# Nanobody variants against the SEP domain of human p47

The target was the SEP domain of human NSFL1 cofactor p47: DVHVVLKLWKSGFSLDNGELRSYQDPSNAQFLESIRRGEVPAELRRLAHGGQVNLDMEDHRDEDFV

The starting nanobody, numbered sequentially along its chain, was: EVQLVESGGGVVQPGGSLRLSCAASGFTISDANLYWYRQAAGIERELIASIRDGRPISYVDSVKGRFTISRDNSENTMYLQMNSLRAEDTGLYYCTATLRRRLSPKYSHMTEYWGQGTLVTVSS

Predicted structure:
Amino acid sequence: DVHVVLKLWKSGFSLDNGELRSYQDPSNAQFLESIRRGEVPAELRRLAHGGQVNLDMEDHRDEDFV
Amino acid sequence: EVQLVESGGGVVQPGGSLRLSCAASGFTISDANLYWYRQAAGIERELIASIRDGRPISYVDSVKGRFTISRDNSENTMYLQMNSLRAEDTGLYYCTATLRRRLSPKYSHMTEYWGQGTLVTVSS
Repeated sequence: DVHVVLKLWKSGFSLDNGELRSYQDPSNAQFLESIRRGEVPAELRRLAHGGQVNLDMEDHRDEDFV
Repeated sequence: EVQLVESGGGVVQPGGSLRLSCAASGFTISDANLYWYRQAAGIERELIASIRDGRPISYVDSVKGRFTISRDNSENTMYLQMNSLRAEDTGLYYCTATLRRRLSPKYSHMTEYWGQGTLVTVSS
């Protein structure tokens, strides 16, 4: 099983303690489109190797990435 | 505690039919987005049908007109009716459910659950 924290920031998103991923990158946009549709992105599904994915999403879109 | 259990797979001749079942426990299926995926050997899982809250039922082009996804909320069970089966439909079929909960205006949680899969073999 895999647990990931997704934080949405003003200019991009981060996963757990990762770097800012820009909203303008097409692959990142596709990642977020999956989430908008109510689906787990394929990237996270592959990481889980068929296990359960738990995604916590935090809305920080009024904040700069820290 | 959440479980999805597929059944109804088997061996069938081309042109035949099968009905797959996905029995859910630990949650109410009307609260979830529901999907069928399939996986042929050596290939990534393919989304083939979905029921999503507030959205039209959707299918991948290769199964449109032949497969029908449905649910029975009283039995907490999702189904896939598969007609006019072809050799290329052979694979392991998974049901999935995604539950999304808004915990507060700024926090939400999403969990994707998978069944173990049921094998469909269309003999050629």

Every statement about binding here rests on the computed assessment of predicted structures, and nothing was measured.

## CDR3 and the target strand

The first step combined M110F and T111Y in the nanobody's CDR3, and predicted binding was far weaker than for the starting design, which served as the reference. Binder M110 had rested against target G38, E39, V40 and L55 and paired its backbone with L55, while binder T111 had touched target Q52 and hydrogen-bonded to N54. The variant could not be placed reliably on the target. Two adjacent aromatic rings may have been too bulky, but neither could be blamed alone.

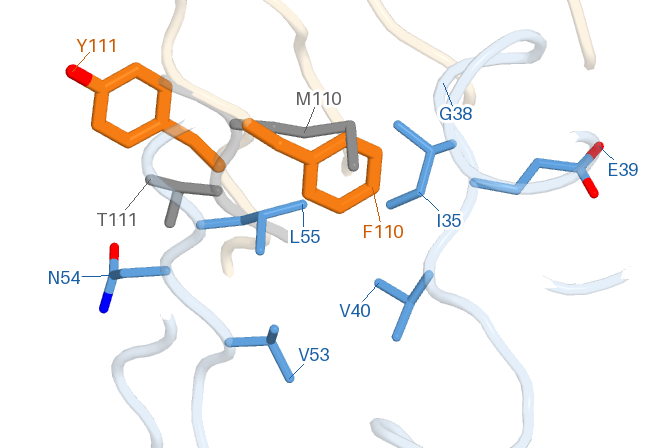
M110F and T111Y near target G38, E39, V40, N54 and L55, with old side chains in gray, new ones in orange and target residues in blue. In every panel, a dashed line is a polar contact in that particular model; some don't hold up in repeat predictions, and the text doesn't count them.

The CDR3 pair R100K and Y107E was predicted to be neutral and was not kept. Lysine preserved the arginine's contact with target M57 but lost its hydrogen bond to the target I35 backbone. At binder position 107, a ring lying against target E58 gave way to a like charge beside it. Neither original interaction appeared essential.

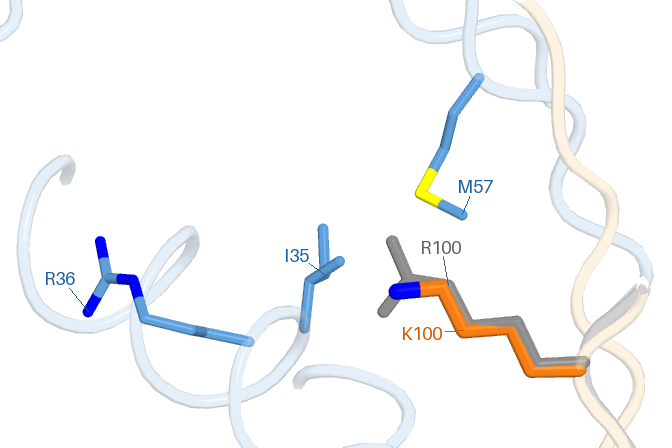
R100K beside target I35, R36 and M57.

Combining R55K in CDR2 with E112R in CDR3 was predicted to be severely damaging. Binder R55 had made no steady contact, whereas binder E112 had touched target V40, paired its backbone with V53 and formed a salt bridge with target R45. No trustworthy pose emerged. Repulsion between the new arginine and target R45 was a plausible cause, though the swaps were not separated.

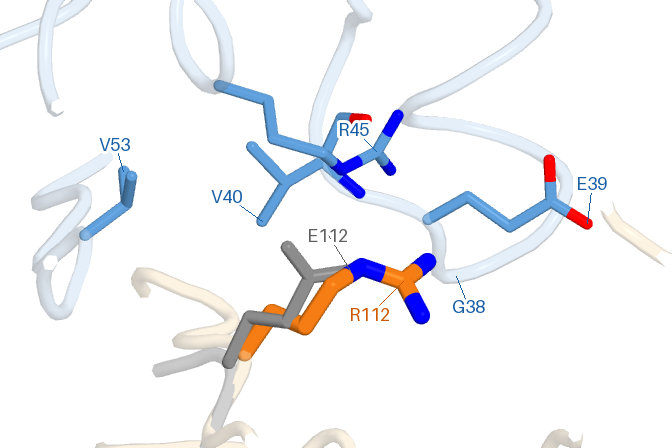
E112R, laid onto the reference pose, near target V40, R45 and V53.

With R55Y in CDR2 and Y113G in CDR3, predicted binding was greatly reduced. The variant's position was too uncertain to assign contacts. Glycine removed the ring that had leaned on target Q52 and may also have loosened the end of CDR3, although harm from the new tyrosine could not be excluded.

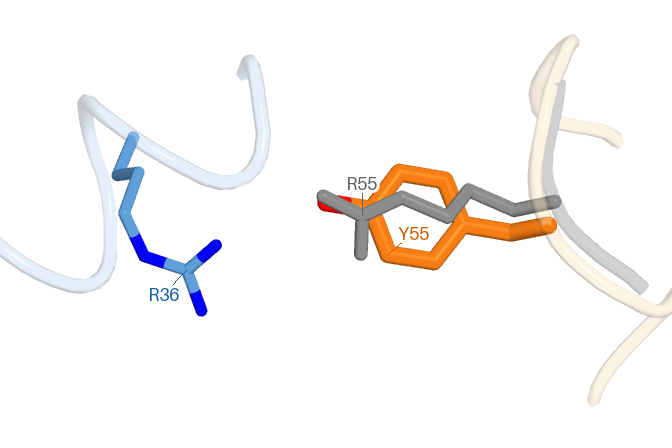
R55Y, superimposed on the reference pose, with target R36.

The single CDR3 swap S108Y was predicted to be tolerated, and the reference stayed the same. The backbone hydrogen bond to target M57 persisted and the ring settled against that methionine. Meanwhile, binder R100 lost touch with M57 and binder M110 reached target I35. Packing seemed to have been redistributed without a net gain.

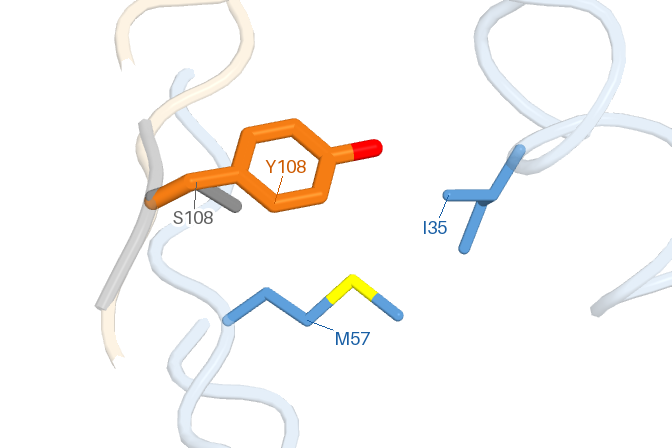
S108Y beside target I35 and M57.

M110I, also in CDR3, left predicted binding essentially unchanged and was not adopted. Isoleucine kept the contacts with target G38 and L55, including the backbone bond, but exchanged E39 and V40 for M57, which binder R100 no longer touched. The site evidently accepted another aliphatic side chain of similar size.

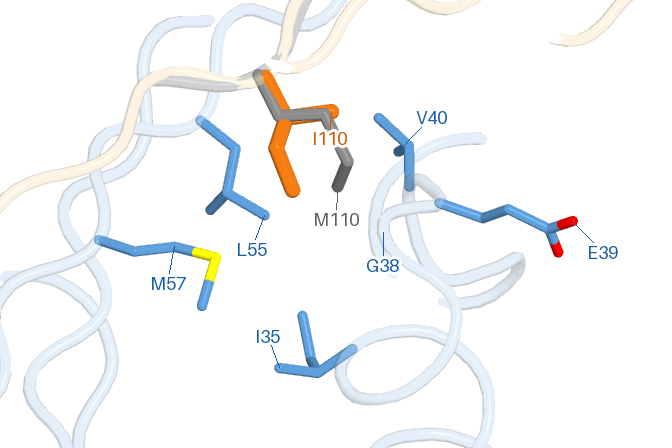
M110I among target I35, G38, E39, V40, L55 and M57.

Y107W, a few residues earlier in the loop, was predicted to impair binding. Tryptophan lay against target E58 just as tyrosine had, so the contacts did not explain the loss.

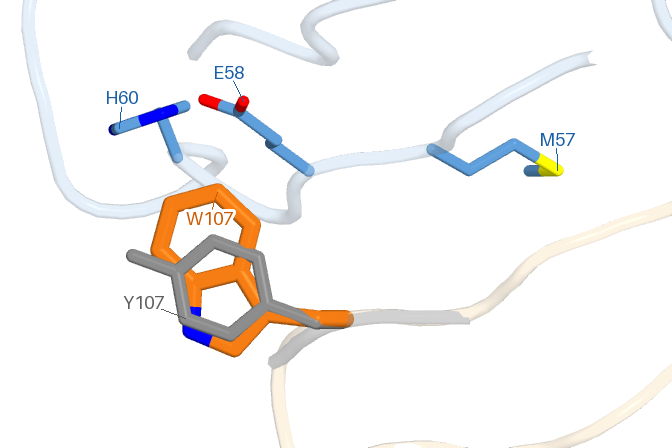
Y107W near target M57, E58 and H60.

## The target's R37–E39 segment and the strand's polar side chains

Y35H in CDR1 was predicted to improve binding greatly, and this variant became the reference. Tyrosine had hydrogen-bonded to the backbone of target G38 and pressed against E39. Histidine instead hydrogen-bonded to E39, and binder N33 gained hydrogen bonds to both E39 and the G38 backbone. The smaller polar ring probably allowed CDR1 to fit this target loop more closely, so that one swap engaged two binder residues.

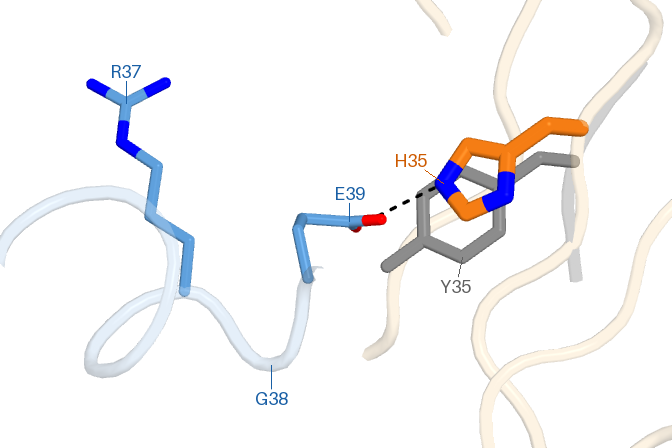
Y35H beside target R37, G38 and E39.

The next step paired K106G with T111I in CDR3, and predicted binding was much weaker. Glycine retained the backbone bond to target D59 but gave up lysine's packing there and its salt bridge with target D62. Isoleucine touched target Q52 and N54, yet lacked the hydroxyl for threonine's hydrogen bond to N54. Each swap thus removed a polar interaction, and either or both could have mattered.

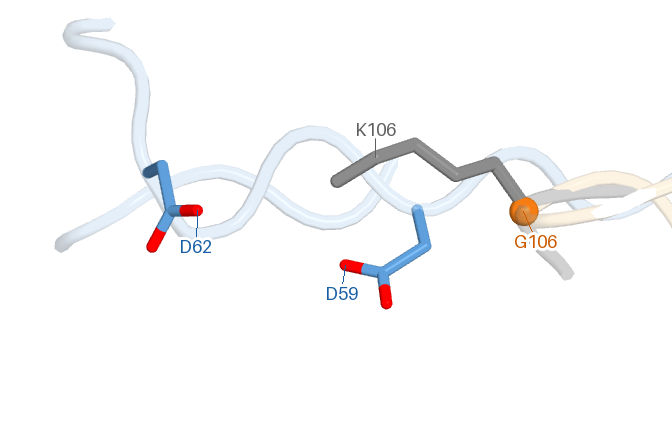
K106G with target D59 and D62.

Together, R55E in CDR2 and H109R in CDR3 were predicted to be advantageous, and both were carried forward. In the reference, binder R55 lay against target R37, and glutamate turned that meeting of like charges into a salt bridge. Binder H109 had touched target N54 and hydrogen-bonded to D56 and the L55 backbone. Arginine replaced these contacts with a salt bridge to D56. Better charge matching was the likely benefit, though each swap's share remained unknown.

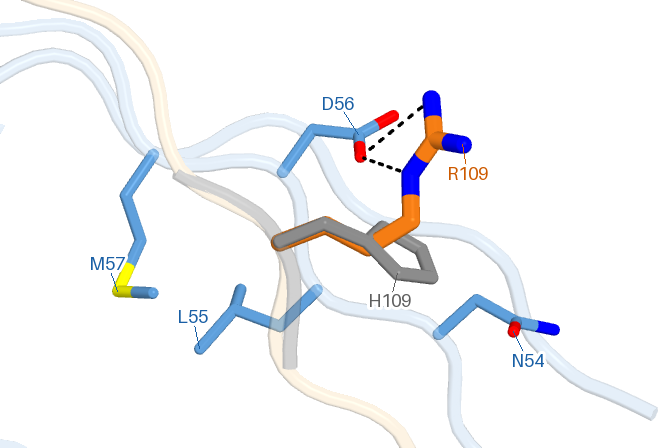
H109R alongside target N54, L55, D56 and M57.

## The nonpolar surface between helix and strand, and its margins

S108M with M110Y, both in CDR3, was predicted to be deleterious. The backbone bonds to the target strand survived, and binder M108 added packing against target M57. Binder Y110 lost methionine's packing against target I35 and V40 and hydrogen-bonded to the I35 backbone, while binder R100 lost its own bond there. As in the first step, an aromatic ring at 110 may have fitted poorly, but again a second swap clouded the reading.

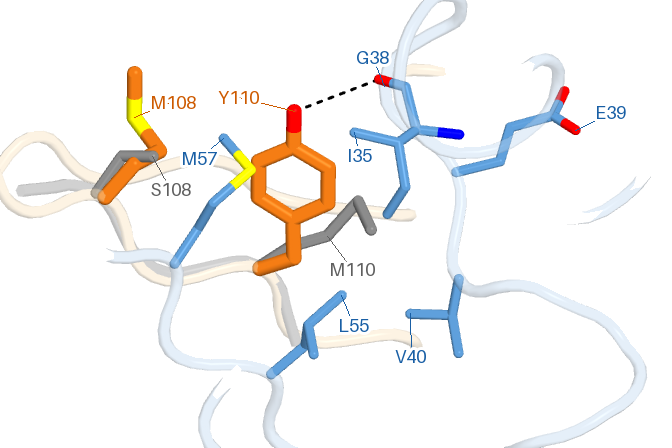
S108M and M110Y near target I35, G38, E39, V40, L55 and M57.

After the CDR3 swaps M110L and E112L, predicted binding was stronger, and the variant became the reference. Binder L110 kept its contacts with target I35, G38, E39 and V40, though it now met L55 only through the backbone bond. Binder L112 surrendered the salt bridge to target R45 and instead nestled against that residue, V40 and V53. Framework W114 of the binder also gained contacts with target G50 and G51, including a hydrogen bond to the G51 backbone. The added packing apparently outweighed the lost charge pair, although neither leucine was tested alone.

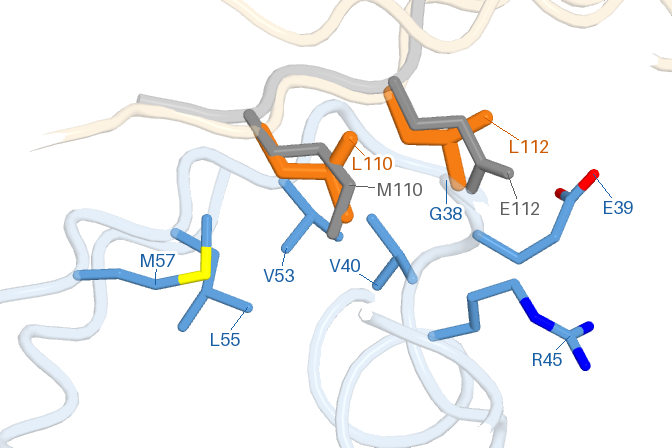
M110L and E112L among target G38, E39, V40, R45, V53 and L55.

Predicted binding was reduced when Y107G and L112I were introduced into CDR3. Glycine lost the contact with target E58 and only grazed M57. Isoleucine kept all of leucine's partners, but binder W114 no longer packed against target G51, and new contacts from binder R52 and R109 did not compensate. A more flexible backbone at 107, or branching close to the backbone at 112, might have accounted for the decline.

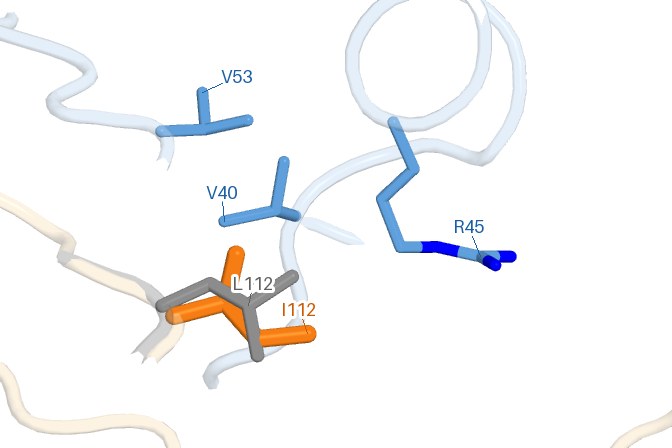
L112I beside target V40, R45 and V53.

R100Q and L112W in CDR3 were predicted to impair binding severely. Glutamine made no lasting contact, where arginine had hydrogen-bonded to the backbones of target I35 and R36. Tryptophan left target R45 and spread across E39, V40, P41, V53 and L55, also bonding to the G38 backbone. Binder N33, however, lost its hydrogen bonds to target R37, G38 and E39. The large ring may have won its contacts at the expense of the CDR1 network.

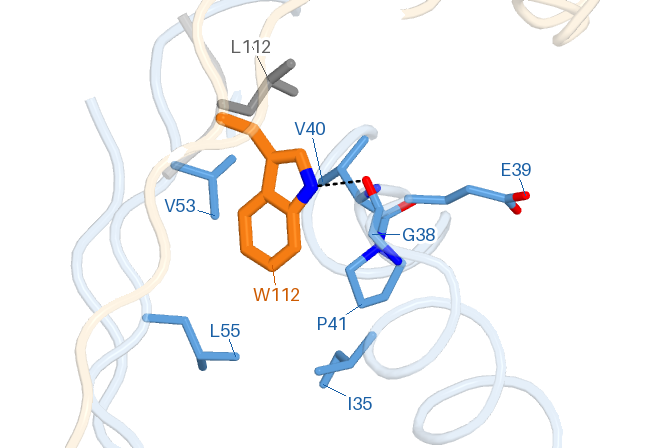
L112W among target G38, E39, V40, P41, V53 and L55.

Another CDR3 pair, R100F and Y107N, was predicted to be neutral and did not replace the reference. Phenylalanine traded the hydrogen bonds to target I35 and R36 for packing against M57, while asparagine only brushed target M57 and E58. This tolerance suggested that tryptophan at 112, more than the loss of binder R100, had been the difficulty in the preceding step.

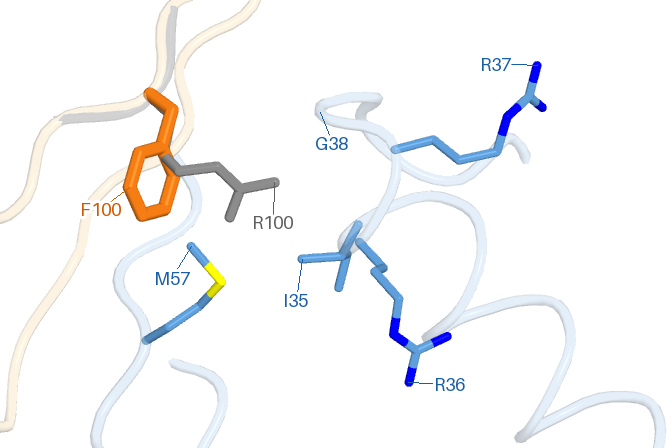
R100F near target I35, R36, R37, G38 and M57.

R52N in CDR2 with L112P in CDR3 was predicted to be highly deleterious. Asparagine lost the salt bridge to target E39 and scarcely reached R37. Proline still touched target V40 and V53, but the backbone pairing with V53 was replaced by a bond to target Q52. Hydrogen bonds from binder N33, R45 and R100 also disappeared. Since proline has no amide hydrogen to donate, broken strand pairing was a likely contributor, alongside the missing salt bridge.

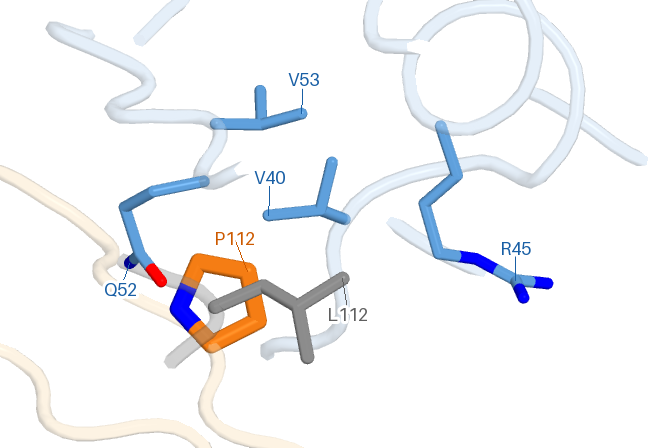
L112P beside target V40, R45, Q52 and V53.

## The interface as a whole

The best design carried Y35H, R55E, H109R, M110L and E112L. Its interface was modelled with confidence, and its predicted binding was far stronger than that of the start.

Its sequence was: EVQLVESGGGVVQPGGSLRLSCAASGFTISDANLHWYRQAAGIERELIASIRDGEPISYVDSVKGRFTISRDNSENTMYLQMNSLRAEDTGLYYCTATLRRRLSPKYSRLTLYWGQGTLVTVSS

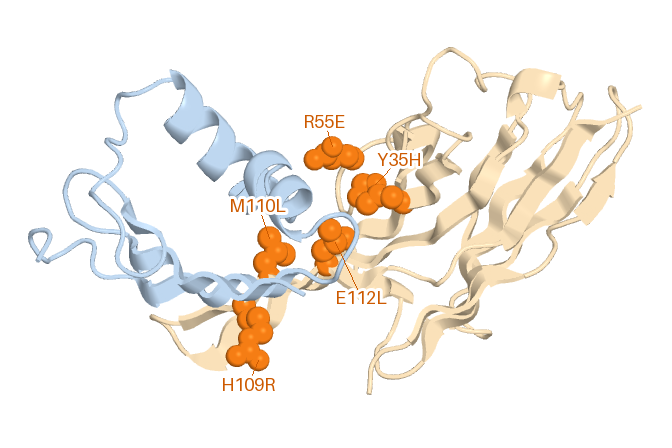
The whole final complex, with the target in pale blue, the binder in pale orange and side chains that differ from the start as orange spheres.

The predictions favored a CDR3 running along the target strand, with the backbones of binder positions 106, 108, 110 and 112 paired to target D59, M57, L55 and V53. Medium-sized aliphatic side chains suited 110 and 112, with two leucines faring best. The clearest single preference was histidine over tyrosine at binder position 35, where it joined N33 and R52 around target E39. Complementary charges were also favored, with binder E55 facing target R37, R109 facing D56 and K106 facing D62.

Binder positions 100 and 108 were more permissive, as was 107, although tryptophan there was unfavorable and glycine suspect. On the evidence of paired swaps, the predictions argued against aromatic rings at 110 and against arginine, tryptophan or proline at 112. With the same caution, they favored leaving binder R52, K106, T111 and Y113 in place.